# Fitting a minibinder to a Pedobacter DUF5004 protein

How can a small binder cover a surface where greasy and charged groups sit side by side? This site on a DUF5004 domain-containing protein from Pedobacter mixes aromatic and aliphatic side chains with acids, amides and lysines. Burying the nonpolar ones can be rewarding, but a polar group cut off from water needs a new partner.

Target sequence: MKKLKYIIFLLVVLSAAACKKDQLKDIGEPRKVVNAMKGNWTLNSVIQVDEYAKDKLFPFTAVDLTGLYPYRETKLTLNTTEDNKPATFNISFGNSPKFLKTTQGNWTVDNYDTPQTMTLTNGTTTDQISLGKYGLLDQGELLLSVKKYQVGSDGKKTLVLSNNYYFKKAN

Starting binder sequence: MEEEEEDEDYMSLEDFKDRREELEDLMKKAKKKNLDPQEQKAKIEVIERKLIRIDKMEKEFKKQ

The 64-residue binder has an N-terminal loop lying along a target strand, followed by two helices. All structures and outcomes here are computed rather than measured, so real binding may differ. Substitutions are always in the binder, and each candidate is compared with the reference, the best design up to that point.

## D9Q/Y10V/R19Y

Q: What is the predicted verdict on D9Q/Y10V/R19Y?

A: Strongly detrimental. In the reference, loop residue D9 pairs its backbone with target Y149 and forms a salt bridge with target K157, while Y10 lies against the same stretch. R19, in helix 1, hydrogen-bonds to target Q48. The candidate has no reliable modelled placement, so no single substitution can be blamed.

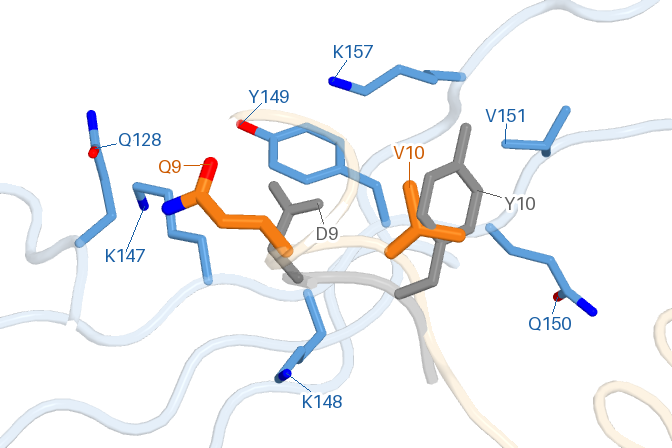
D9Q and Y10V near target Y149, V151 and K157, with old side chains gray, new ones orange and target residues blue. In every panel, a dashed line is a polar contact in that particular model; the text goes by what most predictions agree on, which may be fewer bonds.

## M11R/E22F/R53I

Q: Is M11R/E22F/R53I expected to enhance or reduce affinity?

A: It is expected to reduce it sharply. Loop residue M11 normally nestles against target K148, V160 and L161, where a positive charge is plausibly unwelcome. The candidate also removes the hydrogen bond from E22 to target Q48 and the salt bridge from R53 to target D50. Its position on the target is uncertain, leaving the cause open.

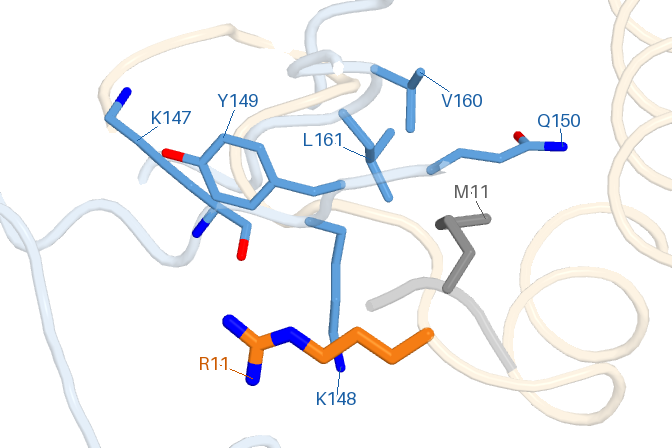
M11R laid onto the reference pose beside target K148, V160 and L161.

## E22I/M57F

Q: Going by the prediction, should E22I/M57F be avoided?

A: No, it boosts modelled binding. In helix 1, I22 gives up the glutamate's hydrogen bond to target Q48 but keeps contact with target L65, a natural partner for a nonpolar side chain. In helix 2, F57 retains the methionine's contacts with target Q150 and V160 and also reaches Y52 and T158.

The binder shifts, bringing its R19 and K50 into salt bridges with target D50 while its loop loses some contacts. Either substitution could be responsible, and both enter the reference.

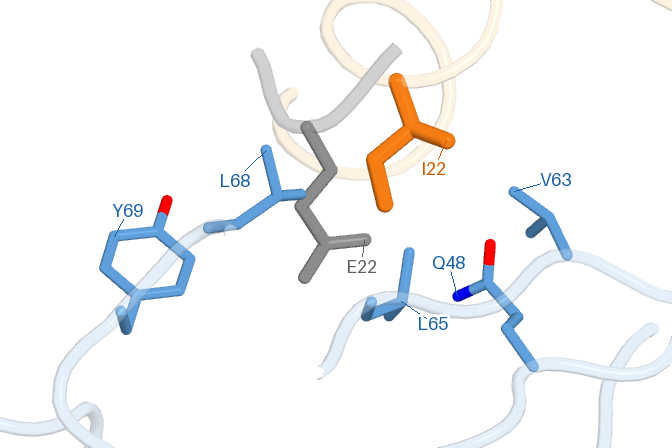
E22I near target Q48, V63, L65 and L68.

## D18F

Q: How does D18F look for predicted binding?

A: Promising: it improves. The helix 1 aspartate had no lasting contact with the target, whereas phenylalanine rests against target L65 and Y69. The gain belongs to this lone substitution and probably comes from covering more nonpolar surface. D18F is carried forward.

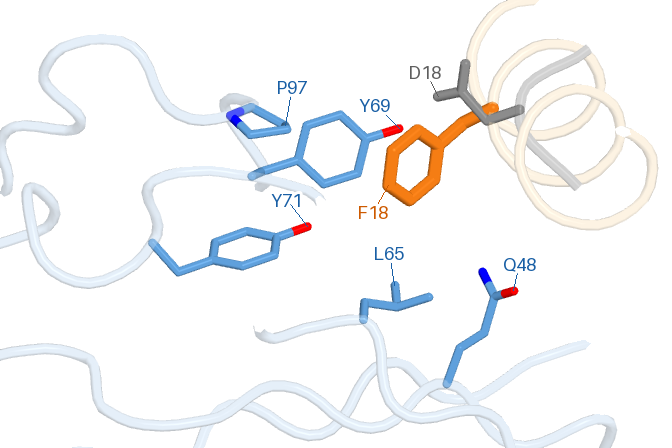
D18F beside target L65 and Y69.

## E6L/R53K/F57M

Q: What is the predicted binding consequence of E6L/R53K/F57M?

A: Decline, and a steep one. Loop residue E6 only grazed target K101, and leucine finds no stable partner. K53 and M57 both still touch target Y52, but M57 loses the ring's packing against target Q150, and binder E60 loses a hydrogen bond to target S153. The missing ring is a reasonable suspect, though it is not tested alone.

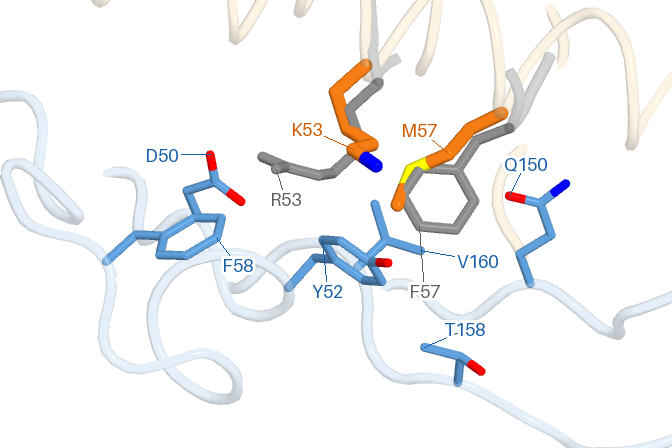
F57M and R53K near target Y52, Q150 and V160.

## R53E/I54Y/F57Y

Q: Is R53E/I54Y/F57Y computed to be favourable or unfavourable for binding?

A: Very unfavourable. These helix 2 changes put an acid near target D50, enlarge a residue that only brushed target V160, and add a hydroxyl to the ring lying against target Y52. Repulsion or crowding could be at work, but no dependable complex emerges to show which.

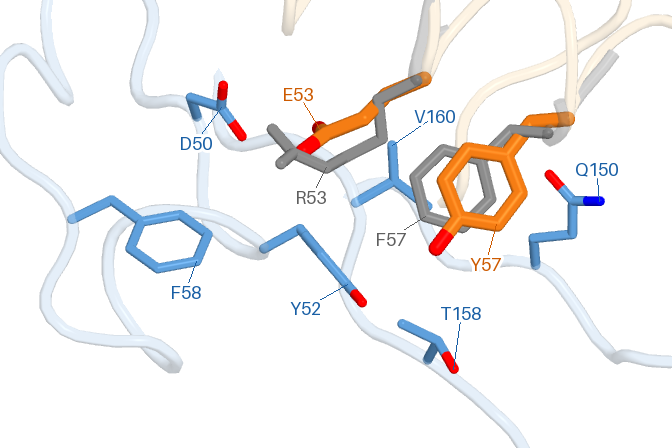
F57Y and R53E laid onto the reference pose near target D50, Y52 and V160.

## L26D

Q: What verdict does the prediction give on L26D?

A: Highly detrimental. L26, in helix 1, sits against target V63, which aspartate scarcely reaches. The salt bridge between binder K50 and target D50 also disappears. A short, charged side chain is apparently a poor cover for this nonpolar spot.

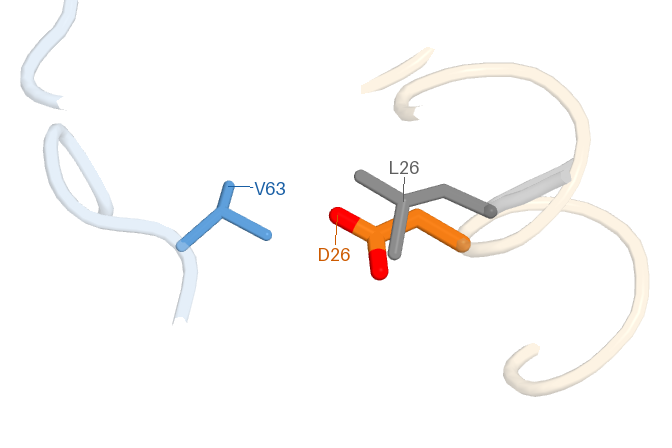
L26D beside target V63.

## F16E

Q: Should we expect F16E to raise or lower affinity?

A: Expect a large reduction. F16, in helix 1, hardly touched target Q150, and glutamate actually gains a hydrogen bond to it. However, binder F57 loses its backbone hydrogen bond to target Q150 and its contact with V160. The F16 ring may hold the binder's own helices in register, a job the new bond cannot replace.

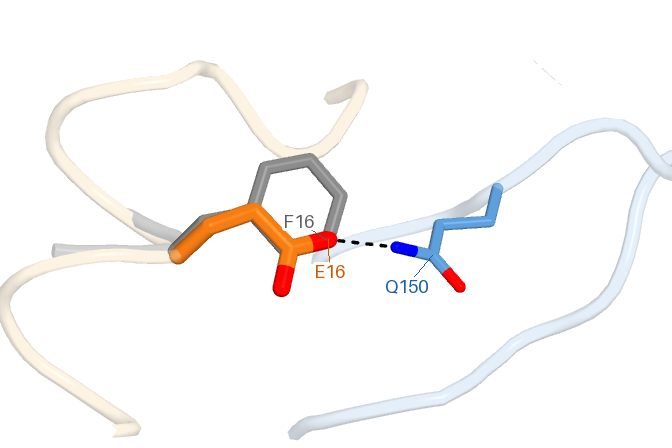
F16E beside target Q150.

## Y10Q

Q: Do the predictions argue against Y10Q?

A: Not necessarily; it looks neutral. Glutamine keeps the loop's contact with target V151 but lets go of target Y149 and K157, and binder E60 loses its hydrogen bonds to target S153. These contacts seem dispensable here. With no clear gain, the reference stays.

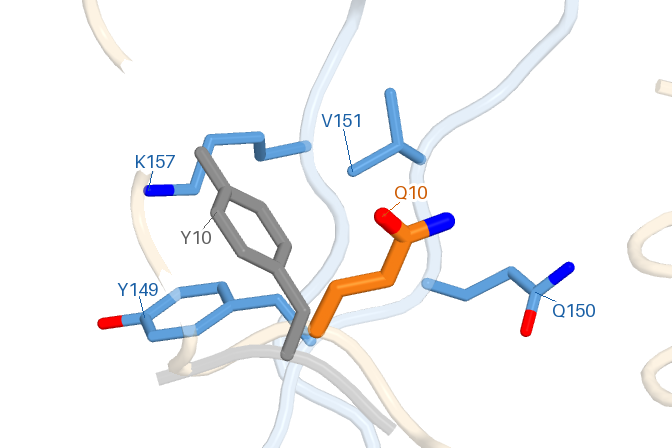
Y10Q near target Y149, V151 and K157.

## Y10Q/A42F/R53I

Q: How does Y10Q/A42F/R53I look for modelled binding?

A: Promising, with a stronger predicted interaction. In helix 2, A42 had no steady partner, but phenylalanine reaches target P59 and F60. I53 touches target Y52 as arginine did, now without a charge, and Q10 again keeps target V151. Elsewhere, binder V46 meets target F58 and binder E8 forms a salt bridge with target K101.

Since Y10Q alone was neutral, the gain probably comes from A42F, R53I or both. R53I also appeared in an earlier losing candidate, a reminder that a group's outcome does not judge each member. All three substitutions join the reference.

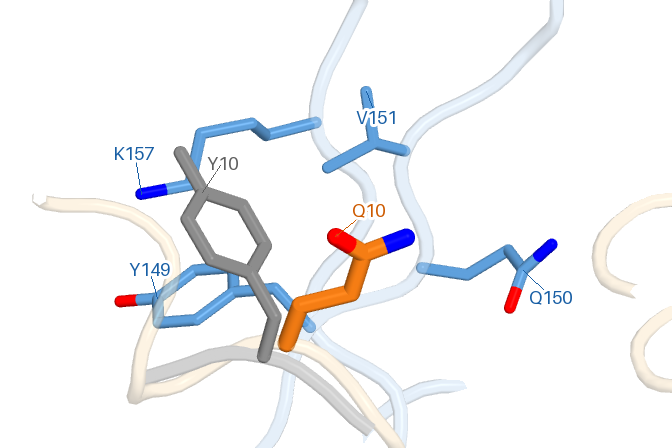
Y10Q, from this combined candidate, near target Y149, Q150 and V151.

## K29R/K43R

Q: What verdict describes the computed effect of K29R/K43R on binding?

A: None. Both substitutions preserve positive charge. Position 29, in helix 1, still just skims target L68, and position 43, in helix 2, still leans on target F60. A few contacts elsewhere lapse without evident cost, and the reference is unchanged.

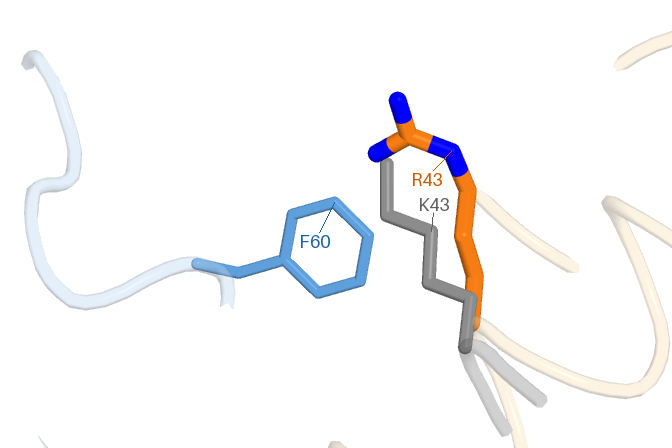
K43R beside target F60.

## E8K/L26V/K50R

Q: Is E8K/L26V/K50R predicted to favour or disfavour binding?

A: It disfavours it heavily. E8K reverses the charge facing target K101, and L26V shortens the side chain on target V63. K50R alters a helix 2 lysine that forms a salt bridge with target D50, touches F58 and hydrogen-bonds to the backbone of target P59 and F60. Each could hurt, but the modelled arrangement is too uncertain to tell.

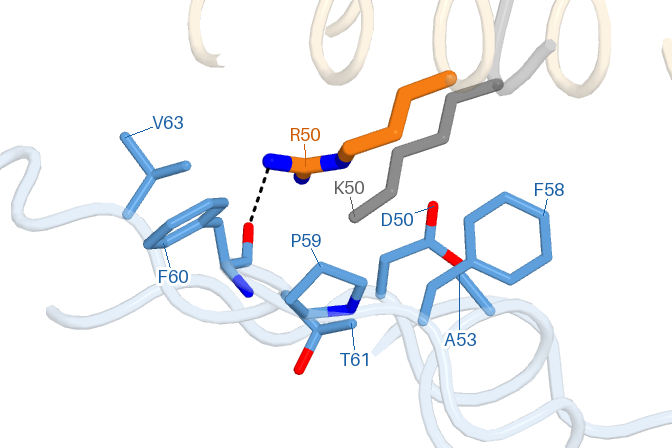
K50R near target D50, F58, P59 and F60.

## D9Y/R19T/R49K

Q: What is the computed verdict on D9Y/R19T/R49K?

A: Severely detrimental. Y9 keeps its backbone pairing with target Y149 and adds contacts with target D127, V146 and K148, while K49 preserves the arginine's contact with target F58. T19, however, loses the hydrogen bond to target Q48 and the salt bridge to D50, and binder E8, Q10 and F57 lose interactions too. Threonine's short reach may cost more than the tyrosine supplies.

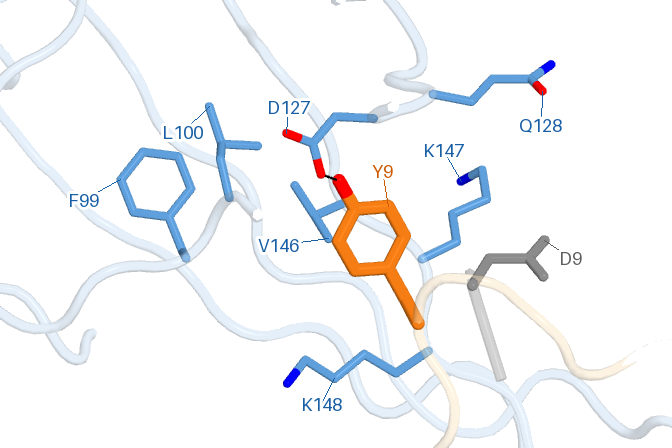
D9Y near target D127, V146 and K148.

## R49A/K50R

Q: Is R49A/K50R expected to be affinity-enhancing or affinity-reducing?

A: Expected to be greatly reducing. Alanine removes most of the side chain that lay on target F58, while arginine changes the neighbour linking target D50 to the P59 and F60 backbone. No convincing placement is found, so the two effects cannot be separated.

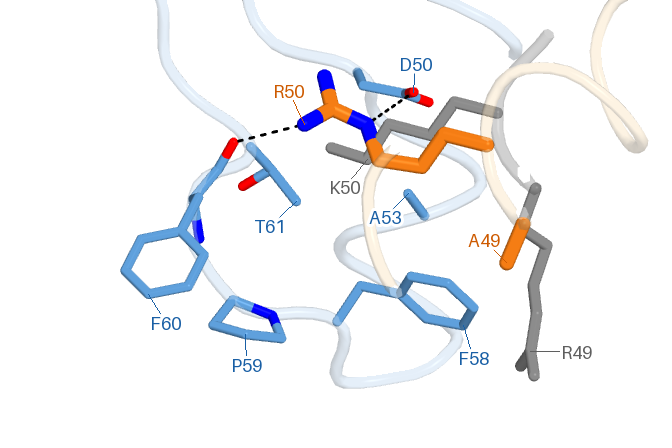
K50R and R49A near target D50, F58 and F60.

## R19Q/E21D/K43R

Q: On the modelled evidence, should R19Q/E21D/K43R be avoided?

A: Yes, predicted binding drops. Q19 still hydrogen-bonds to target Q48 and touches L161, but cannot form the salt bridge to target D50. D21 loses a marginal contact with target Y69, and binder F18 slips off target L65. R43 stays on target F60 and was tolerated earlier, which points more toward the helix 1 changes, especially the lost charge at 19.

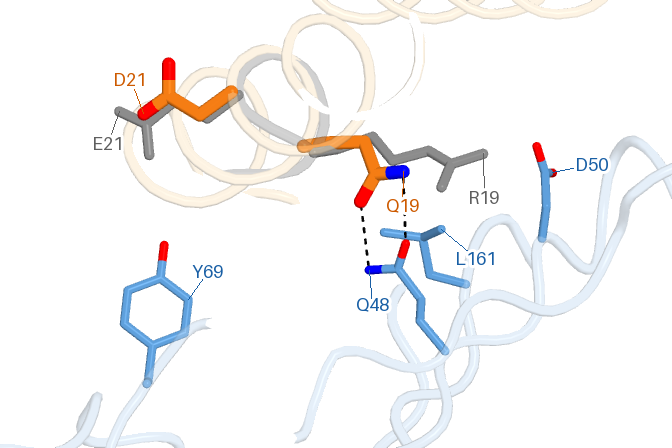
R19Q and E21D near target Q48, D50, Y69 and L161.

## M11A/I22M/R49I

Q: How does binding look in the prediction for M11A/I22M/R49I?

A: Poor; it deteriorates badly. Alanine cannot fill the space M11 occupied among target K148, Y149, V160 and L161. The other substitutions reshape side chains that touched target V63 and L65 (position 22) and F58 (position 49). The emptied space is a plausible cause, but without a trustworthy pose that remains a guess.

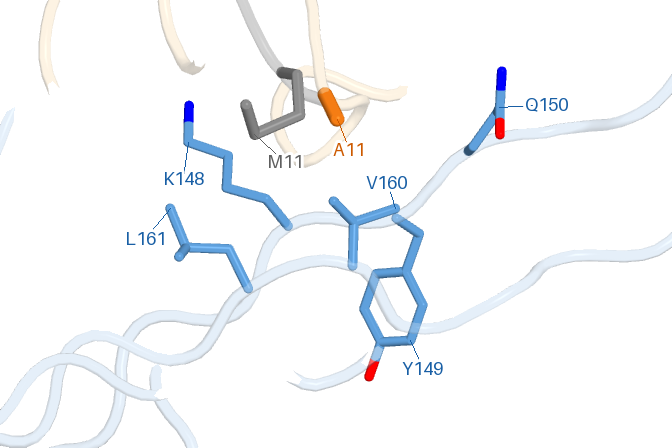
M11A near target K148, Y149, V160 and L161.

## D7P/K50R

Q: What does D7P/K50R do to predicted binding?

A: Decline. Loop position 7 has no regular target contact before or after. R50 keeps the hydrogen bonds to the target P59 and F60 backbone, but trades the D50 salt bridge and F58 contact for a touch on target A53. Binder V46 and R49 also lose target F58. Arginine seems to fit less well than lysine, although proline's effect on the loop cannot be excluded.

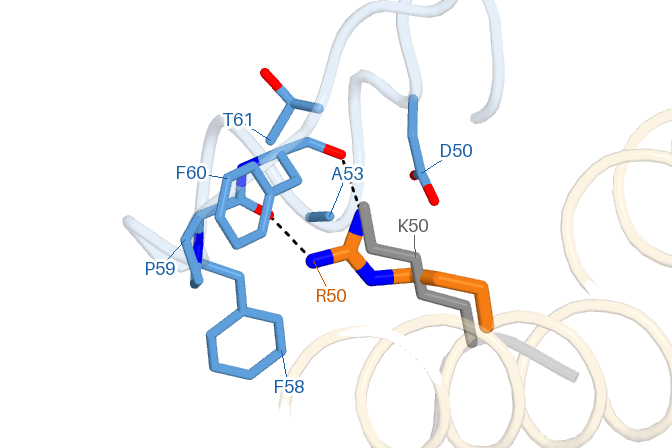
K50R near target D50, A53, F58 and F60.

## The resulting design

The best design overall carries Y10Q/D18F/E22I/A42F/R53I/M57F. It is predicted to bind far better than the start, with a confidently modelled interface.

Final binder sequence: MEEEEEDEDQMSLEDFKFRREILEDLMKKAKKKNLDPQEQKFKIEVIERKLIIIDKFEKEFKKQ

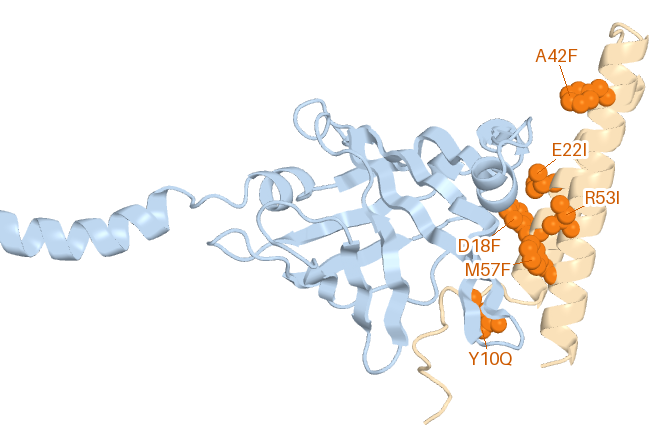
The whole final complex, with the target pale blue, the binder pale orange and side chains that differ from the start as orange spheres.

## What this target wants

The predictions favour broad nonpolar coverage. Binder F18, I22 and L26 cover target Y69, L65 and V63, while binder F42 and V46 meet the target's F58–P59–F60 loop. Binder I53 and F57 share target Y52. Among the gains, only D18F is demonstrated alone.

They also favour keeping positive charges that reach target D50: arginine at binder position 19 and lysine at 50. In the binder's loop, D9 and M11 pair their backbones with target Y149, and the methionine side chain covers target V160 and L161. Binder E8 and D15 complement target K101 and K148. Position 10 tolerates glutamine, and 29 and 43 tolerate arginine.

The clearest things to avoid are an acid at binder position 26 or in place of F16. Candidates that changed M11, R19, R49, K50 or F57 also lost predicted affinity, though always with other substitutions present. An added hydrogen bond or contact is worth having only if the rest of the interface stays in place.